Biochemist: The target is an RNA-binding S4 domain-containing protein from Hyphomicrobiales: MAAARPEEASPDRARLDVWLWRARVVKTRALAARLAESGHVRVNGRRTTAPGRGVRTGDVLTIALESTVRVLRVADLGARRGPPSEARGLFVELGAAAPLN

The starting binder is a nanobody, numbered sequentially rather than by an antibody scheme: QVQLQESGGGLVQAGGSLRLSCAASGSTSGIQIMGWYRQAPGKQRELVAVIDGDWTYYADSVKGRFTISRDNAKNTVYLQMDSLRPEDTAVYYCNAISFGPPVEQYWGQGTQVTVSS

Where does it sit?

Structural biologist: Across several strands and their adjoining loops. Binder CDR2 meets target R42, T62 and V69, CDR3 covers target V60, V71 and L94, and the framework touches the loop around target G95. The structures and every change in binding are computed, and none has been checked by measurement.

Biochemist: Would you expect the first trial, I33R, to help the binder engage?

Structural biologist: No, it is predicted to hinder engagement greatly. In CDR1, I33 just grazes target T62 and V71, and with arginine no reliable pose emerges. A long, charged side chain probably fits poorly beside that valine.

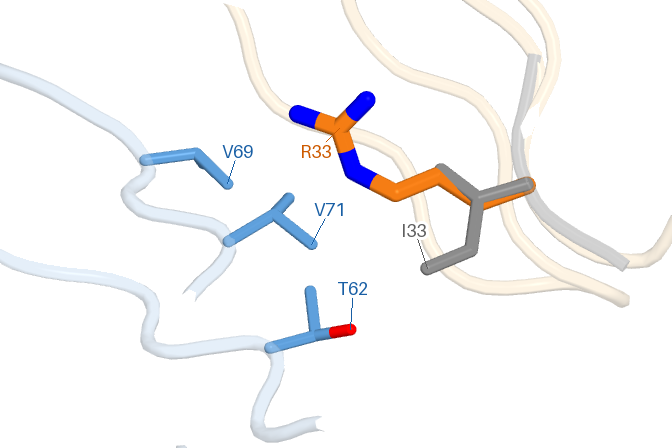
I33R overlaid on the earlier pose, with the old side chain gray, the new one orange, and target T62, V69 and V71 blue. These views use one predicted model apiece and draw its polar contacts as dashes; the text counts only contacts that most of the models share.

Biochemist: Is binding up, down or flat after D52Y, W55Y and Q105V?

Structural biologist: Down, in the prediction, and the binder's placement becomes uncertain. In CDR2, D52 forms a salt bridge with target R42, against which binder W55 also rests. In CDR3, Q105 hydrogen-bonds to the backbone of target G95. The substitutions remove a charge, a broad ring and an amide together, so I can't blame any one.

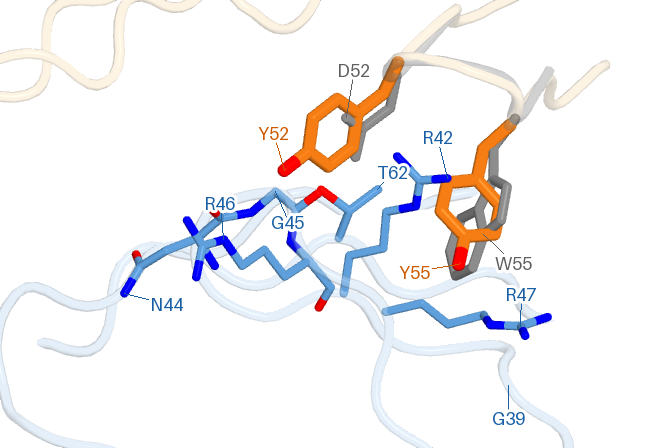
W55Y and D52Y overlaid on the earlier pose, near target R42, R47 and T62.

Biochemist: Do I33H, F99Q and Q105F improve recognition?

Structural biologist: No, predicted recognition worsens sharply, with no dependable pose. F99, in CDR3, lies against target N44 and V60. Glutamine would make that contact polar, while phenylalanine at binder position 105 has no side-chain hydrogen bond to offer. Any of the three could contribute.

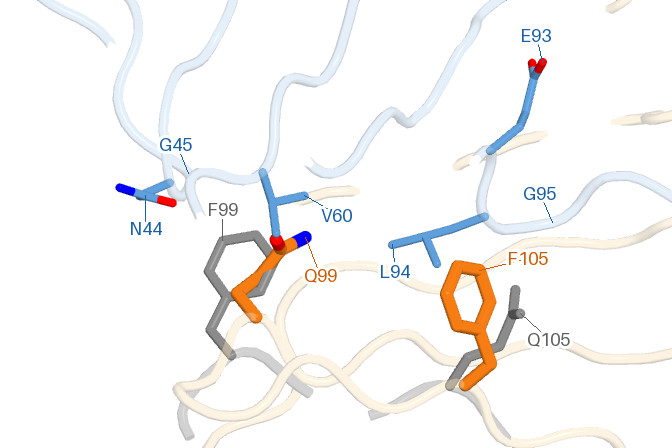
F99Q and Q105F overlaid on the earlier pose, near target N44, V60, L94 and G95.

Biochemist: Is F99Y alone an improvement or a regression?

Structural biologist: A large predicted regression. Just adding a hydroxyl leaves the binder without a convincing placement. I infer that the spot beside target N44 and V60 tolerates little change in shape or polarity.

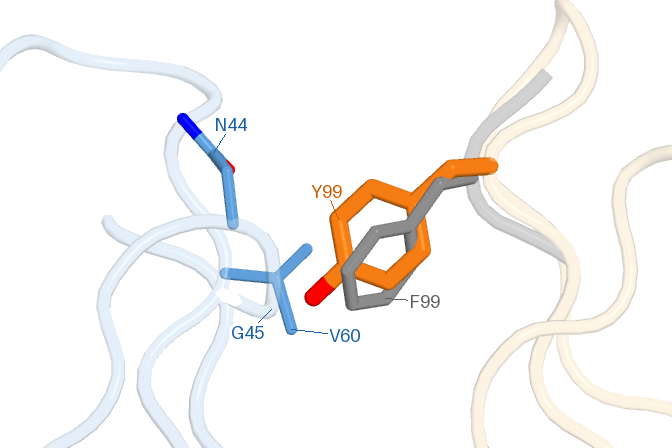
F99Y overlaid on the earlier pose, near target N44, G45 and V60.

Biochemist: Tell me if V103I compromises binding.

Structural biologist: Yes, modelled binding is compromised. Both side chains touch target V60 from CDR3, but elsewhere binder D52 loses its hydrogen bond to target T62, and binder Y57 and D60 part from target A64 and S67. The extra carbon may nudge the whole binder.

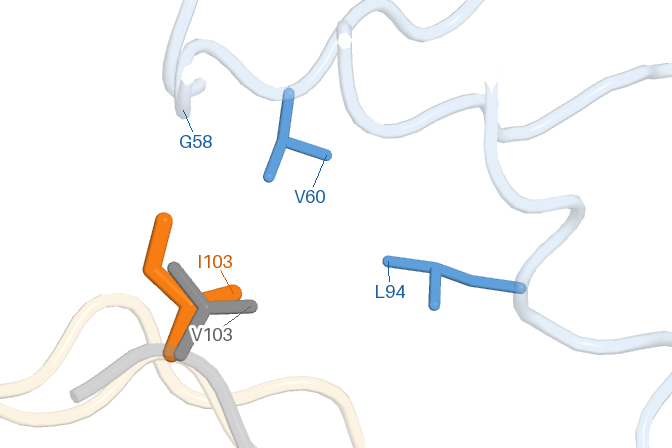
V103I with target G58, V60 and L94.

Biochemist: Would D52G make a stronger or a weaker candidate?

Structural biologist: Stronger, by prediction, and it becomes the best design so far. Glycine gives up the salt bridge to target R42 and the hydrogen bonds to target R42 and T62. Contacts with target A64 and between binder D60 and target S67 also go, but binder Y57 gains hydrogen bonds to the backbone of target S67 and T68. Perhaps the short aspartate holds CDR2 in a less favorable position.

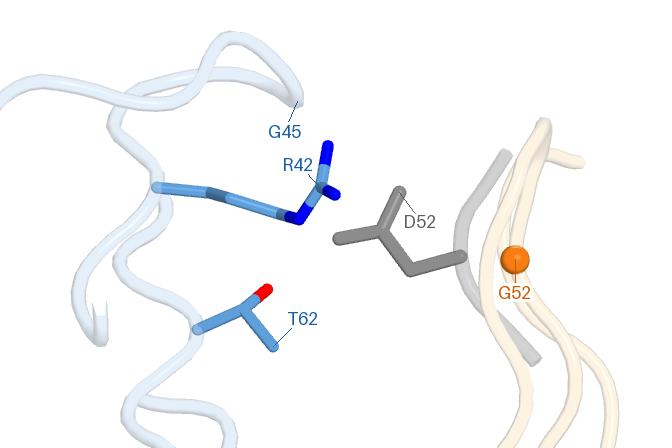
D52G with target R42, G45 and T62.

Biochemist: With G52 carried forward, would you expect S98A to help?

Structural biologist: No, it is expected to hinder engagement. Neither residue keeps in touch with the target from this CDR3 position, and binder Y37 even gains a hydrogen bond to the backbone of target G95. The contacts don't explain the loss.

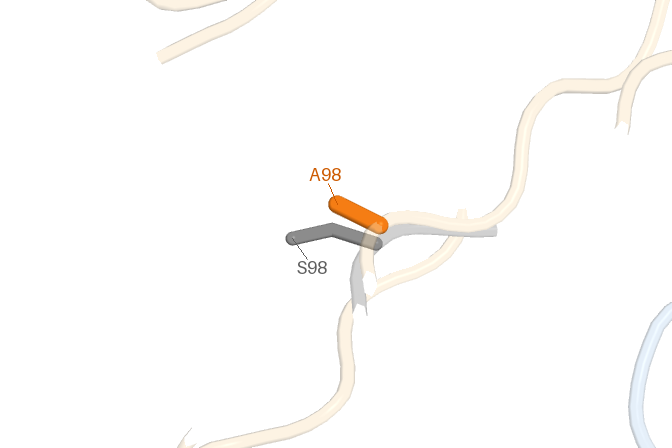
S98A, with no target residue near enough to draw.

Biochemist: Up, down or flat after W55F, Y57K and F99M?

Structural biologist: Far down, as computed, with no trustworthy pose. Binder W55 rests on target R42 and T62, binder Y57 on target T68 and V69, and binder F99 on target N44 and V60. Shrinking one ring and swapping two for flexible chains probably costs packing surface.

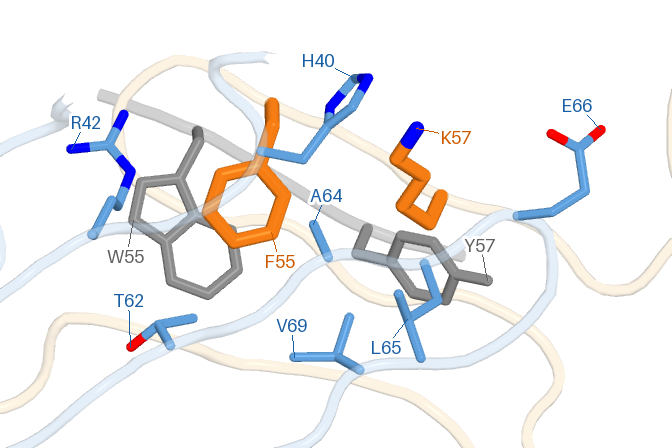
Y57K and W55F with target R42, T62, A64 and V69.

Biochemist: Does F99N improve recognition?

Structural biologist: No, predicted recognition is much worse, and the binder can't be placed reliably. Small, polar asparagine is presumably a poor replacement for a phenyl ring covering target V60.

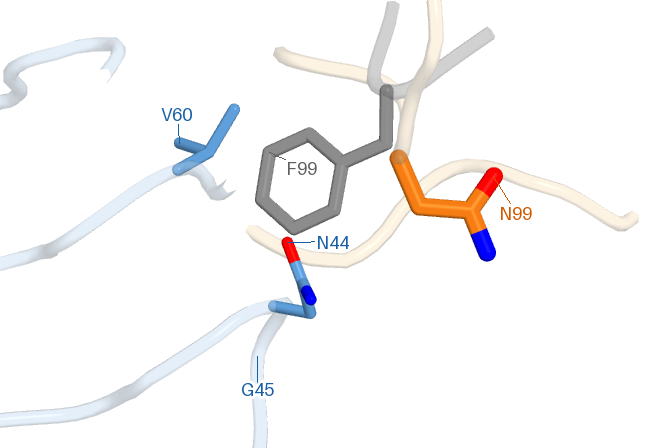
F99N with target N44, G45 and V60.

Biochemist: Are Y57R, I97T and F99L an improvement or a regression over the best design so far?

Structural biologist: A large computed regression, without a credible pose. I97, in CDR3, sits against target V71 and L94, so threonine would bring a hydroxyl to a greasy patch. Two aromatic rings disappear as well, which leaves the cause unresolved.

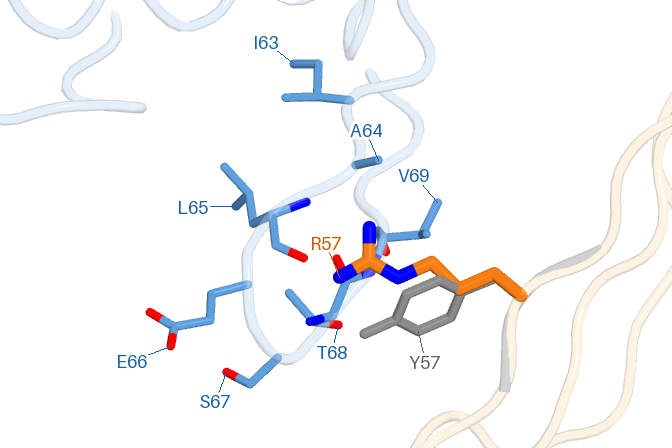
Y57R overlaid on the earlier pose, near target S67, T68 and V69.

Biochemist: Tell me if Y57F, I97S and Q105M compromise binding.

Structural biologist: Yes, severely in the prediction, and the pose is uncertain. The binder loses the hydroxyl of Y57 and the amide of Q105, both residues that hydrogen-bond to target backbone, while serine offers little to target V71 and L94. This trial can't separate those effects.

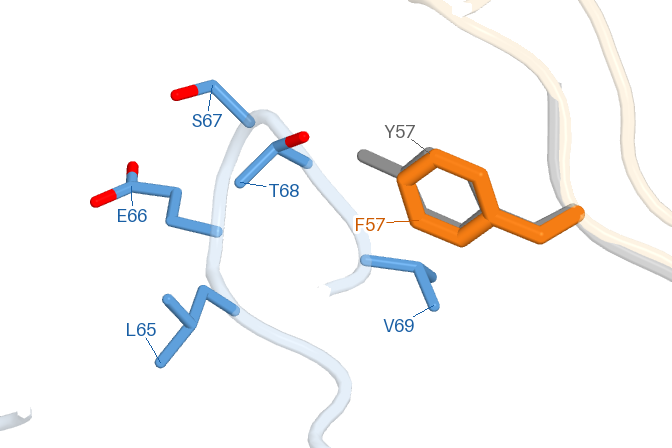
Y57F overlaid on the earlier pose, near target S67, T68 and V69.

Biochemist: Would Q105K be stronger or weaker?

Structural biologist: Much weaker, the prediction suggests, with no settled placement. Glutamine lies along target L94 and hydrogen-bonds to the backbone of target G95. Its amide can both donate and accept, whereas lysine only donates and adds a charge, which may be the problem.

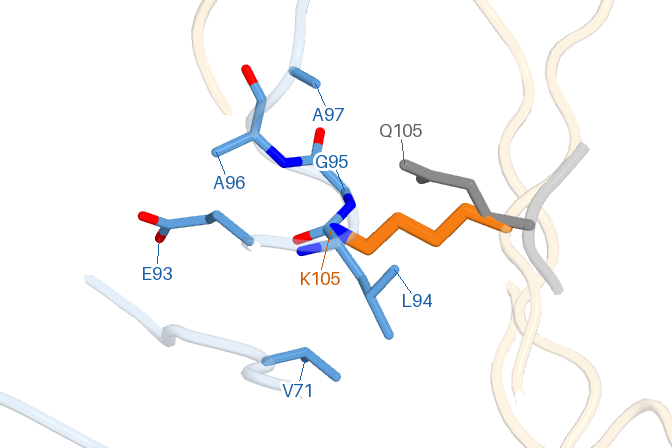
Q105K overlaid on the earlier pose, near target E93, L94 and G95.

Biochemist: Would you expect F99L by itself to help?

Structural biologist: No, it is predicted to hinder engagement badly. Leucine still reaches target N44 and V60, so the contacts alone don't explain it. Hydrophobicity seems insufficient here, and the flat ring's shape may matter.

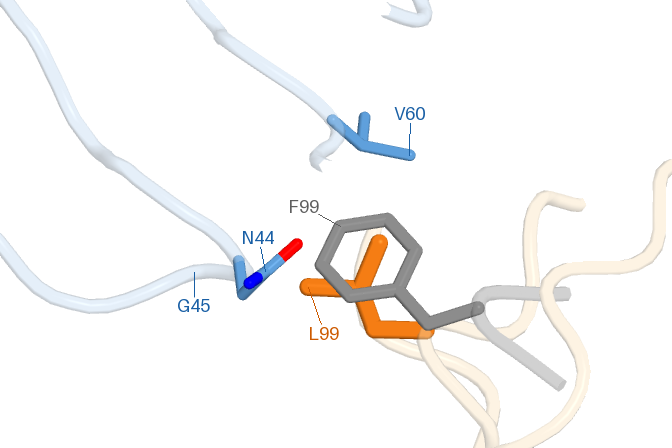
F99L with target N44, G45 and V60.

Biochemist: Up, down or flat after V103L?

Structural biologist: Predicted binding is far down. Leucine keeps valine's contacts with target V60 and R73 and adds target L94, but binder Y57 loses its hydrogen bond to the backbone of target S67. As with isoleucine, added bulk here appears to disturb CDR2.

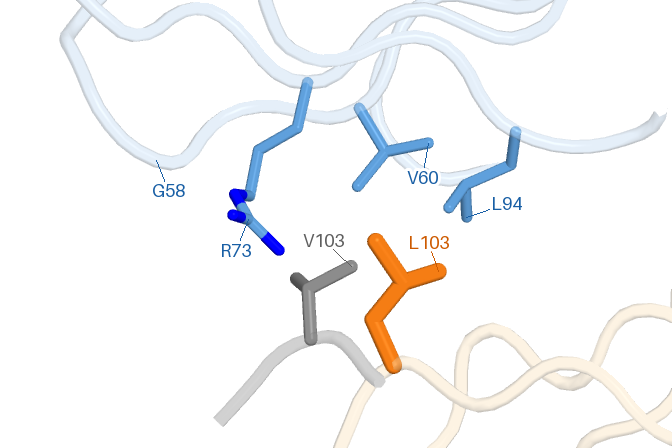
V103L with target V60, R73 and L94.

Biochemist: Does Y57N improve recognition?

Structural biologist: No, computed recognition worsens greatly, and no clear pose emerges. Tyrosine rests on target T68 and V69 and hydrogen-bonds to the backbone of target S67 and T68. Asparagine can form hydrogen bonds too, but probably lacks the reach and surface to cover that stretch.

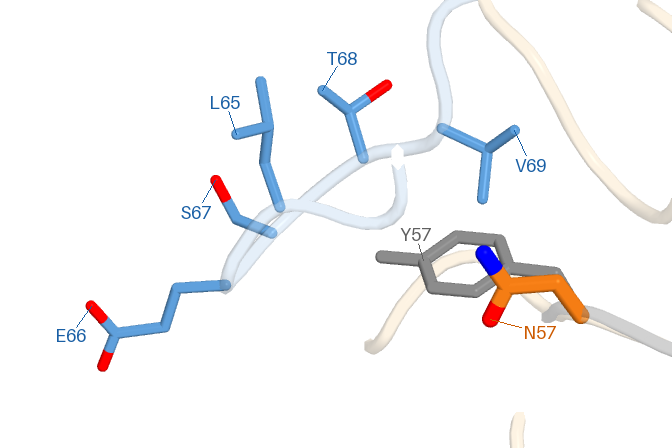
Y57N overlaid on the earlier pose, near target S67, T68 and V69.

Biochemist: Are I33Y, D54T and F99L an improvement or a regression?

Structural biologist: A large predicted regression, with the placement in doubt. Tyrosine adds bulk where binder I33 meets target V71, and threonine can't keep binder D54's salt bridge with target R42. F99L fares badly by itself, so the other two can't be judged.

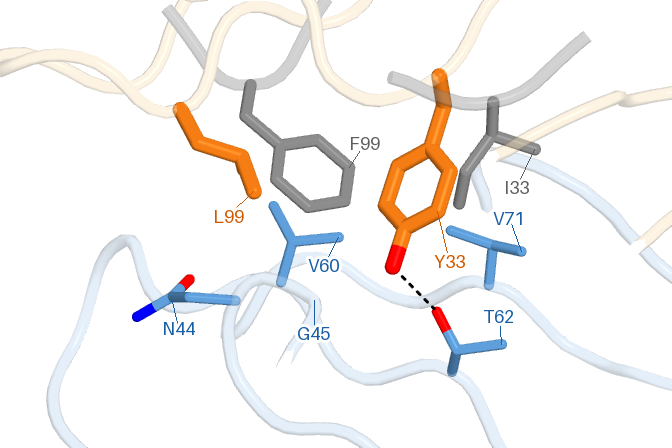
F99L and I33Y with target N44, V60, T62 and V71.

Biochemist: Tell me if G52E, Y57W and I97V compromise binding.

Structural biologist: They don't; predicted binding strengthens, and all three are carried forward. Binder E52 forms a salt bridge with target R42 and a hydrogen bond to target T62, while binder D54 loses its own bridge to that arginine. Binder W57 lies across target S67, T68 and V69 without tyrosine's hydrogen bonds, and binder V97 keeps target L94 but releases target V71. Binder L47 and W55 gain contacts with target V69 and A64, respectively. Glutamate's reach may suit the site better than aspartate's, but no substitution can take the credit alone.

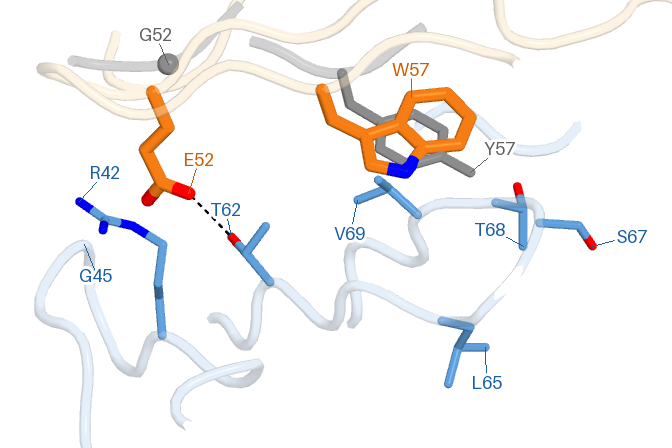
Y57W and G52E with target R42, T62, S67, T68 and V69.

Biochemist: Would E52D, F99V and V103I make a stronger or a weaker candidate?

Structural biologist: Much weaker, as modelled, with no reliable pose. They shorten the acid reaching target R42, remove the ring against target N44, G45 and V60, and add bulk beside target R73. Each echoes an earlier concern, though their shares are unknown.

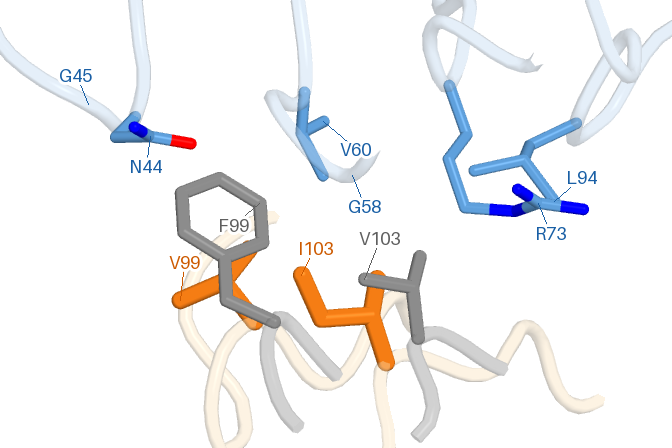
F99V and V103I overlaid on the earlier pose, near target N44, V60 and R73.

Biochemist: Which design is best overall?

Structural biologist: The one carrying D52E, Y57W and I97V relative to the start. It has a confidently modelled interface and is predicted to bind far better than the starting design: QVQLQESGGGLVQAGGSLRLSCAASGSTSGIQIMGWYRQAPGKQRELVAVIEGDWTWYADSVKGRFTISRDNAKNTVYLQMDSLRPEDTAVYYCNAVSFGPPVEQYWGQGTQVTVSS

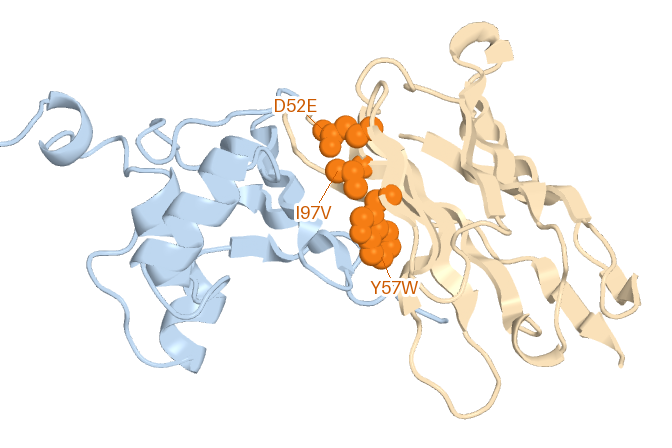
The whole final complex, with the target pale blue, the binder pale orange and side chains that differ from the start as orange spheres.

Biochemist: So what does this target want from a binder?

Structural biologist: The predictions favor closely fitted nonpolar side chains over its strands, supported by a few polar contacts. In CDR3, that means phenylalanine at 99 against target N44, G45 and V60, a compact valine at 103 against target V60 and R73, and valine or isoleucine at 97 against target L94. Binder Q105 and framework Y37 hydrogen-bond to the backbone of target G95.

In CDR2, they favor broad aromatic rings at 55 and 57, covering target R42, T62, A64 and S67 through V69. Glutamate at 52 pairs with target R42 in the best combination, although glycine outperforms aspartate there, so a salt bridge is no guarantee.

They disfavor tyrosine, leucine or asparagine at binder position 99, larger side chains at 103, lysine at 105, asparagine at 57 and arginine at 33. They also favor keeping binder S98, even though it makes no lasting contact with the target.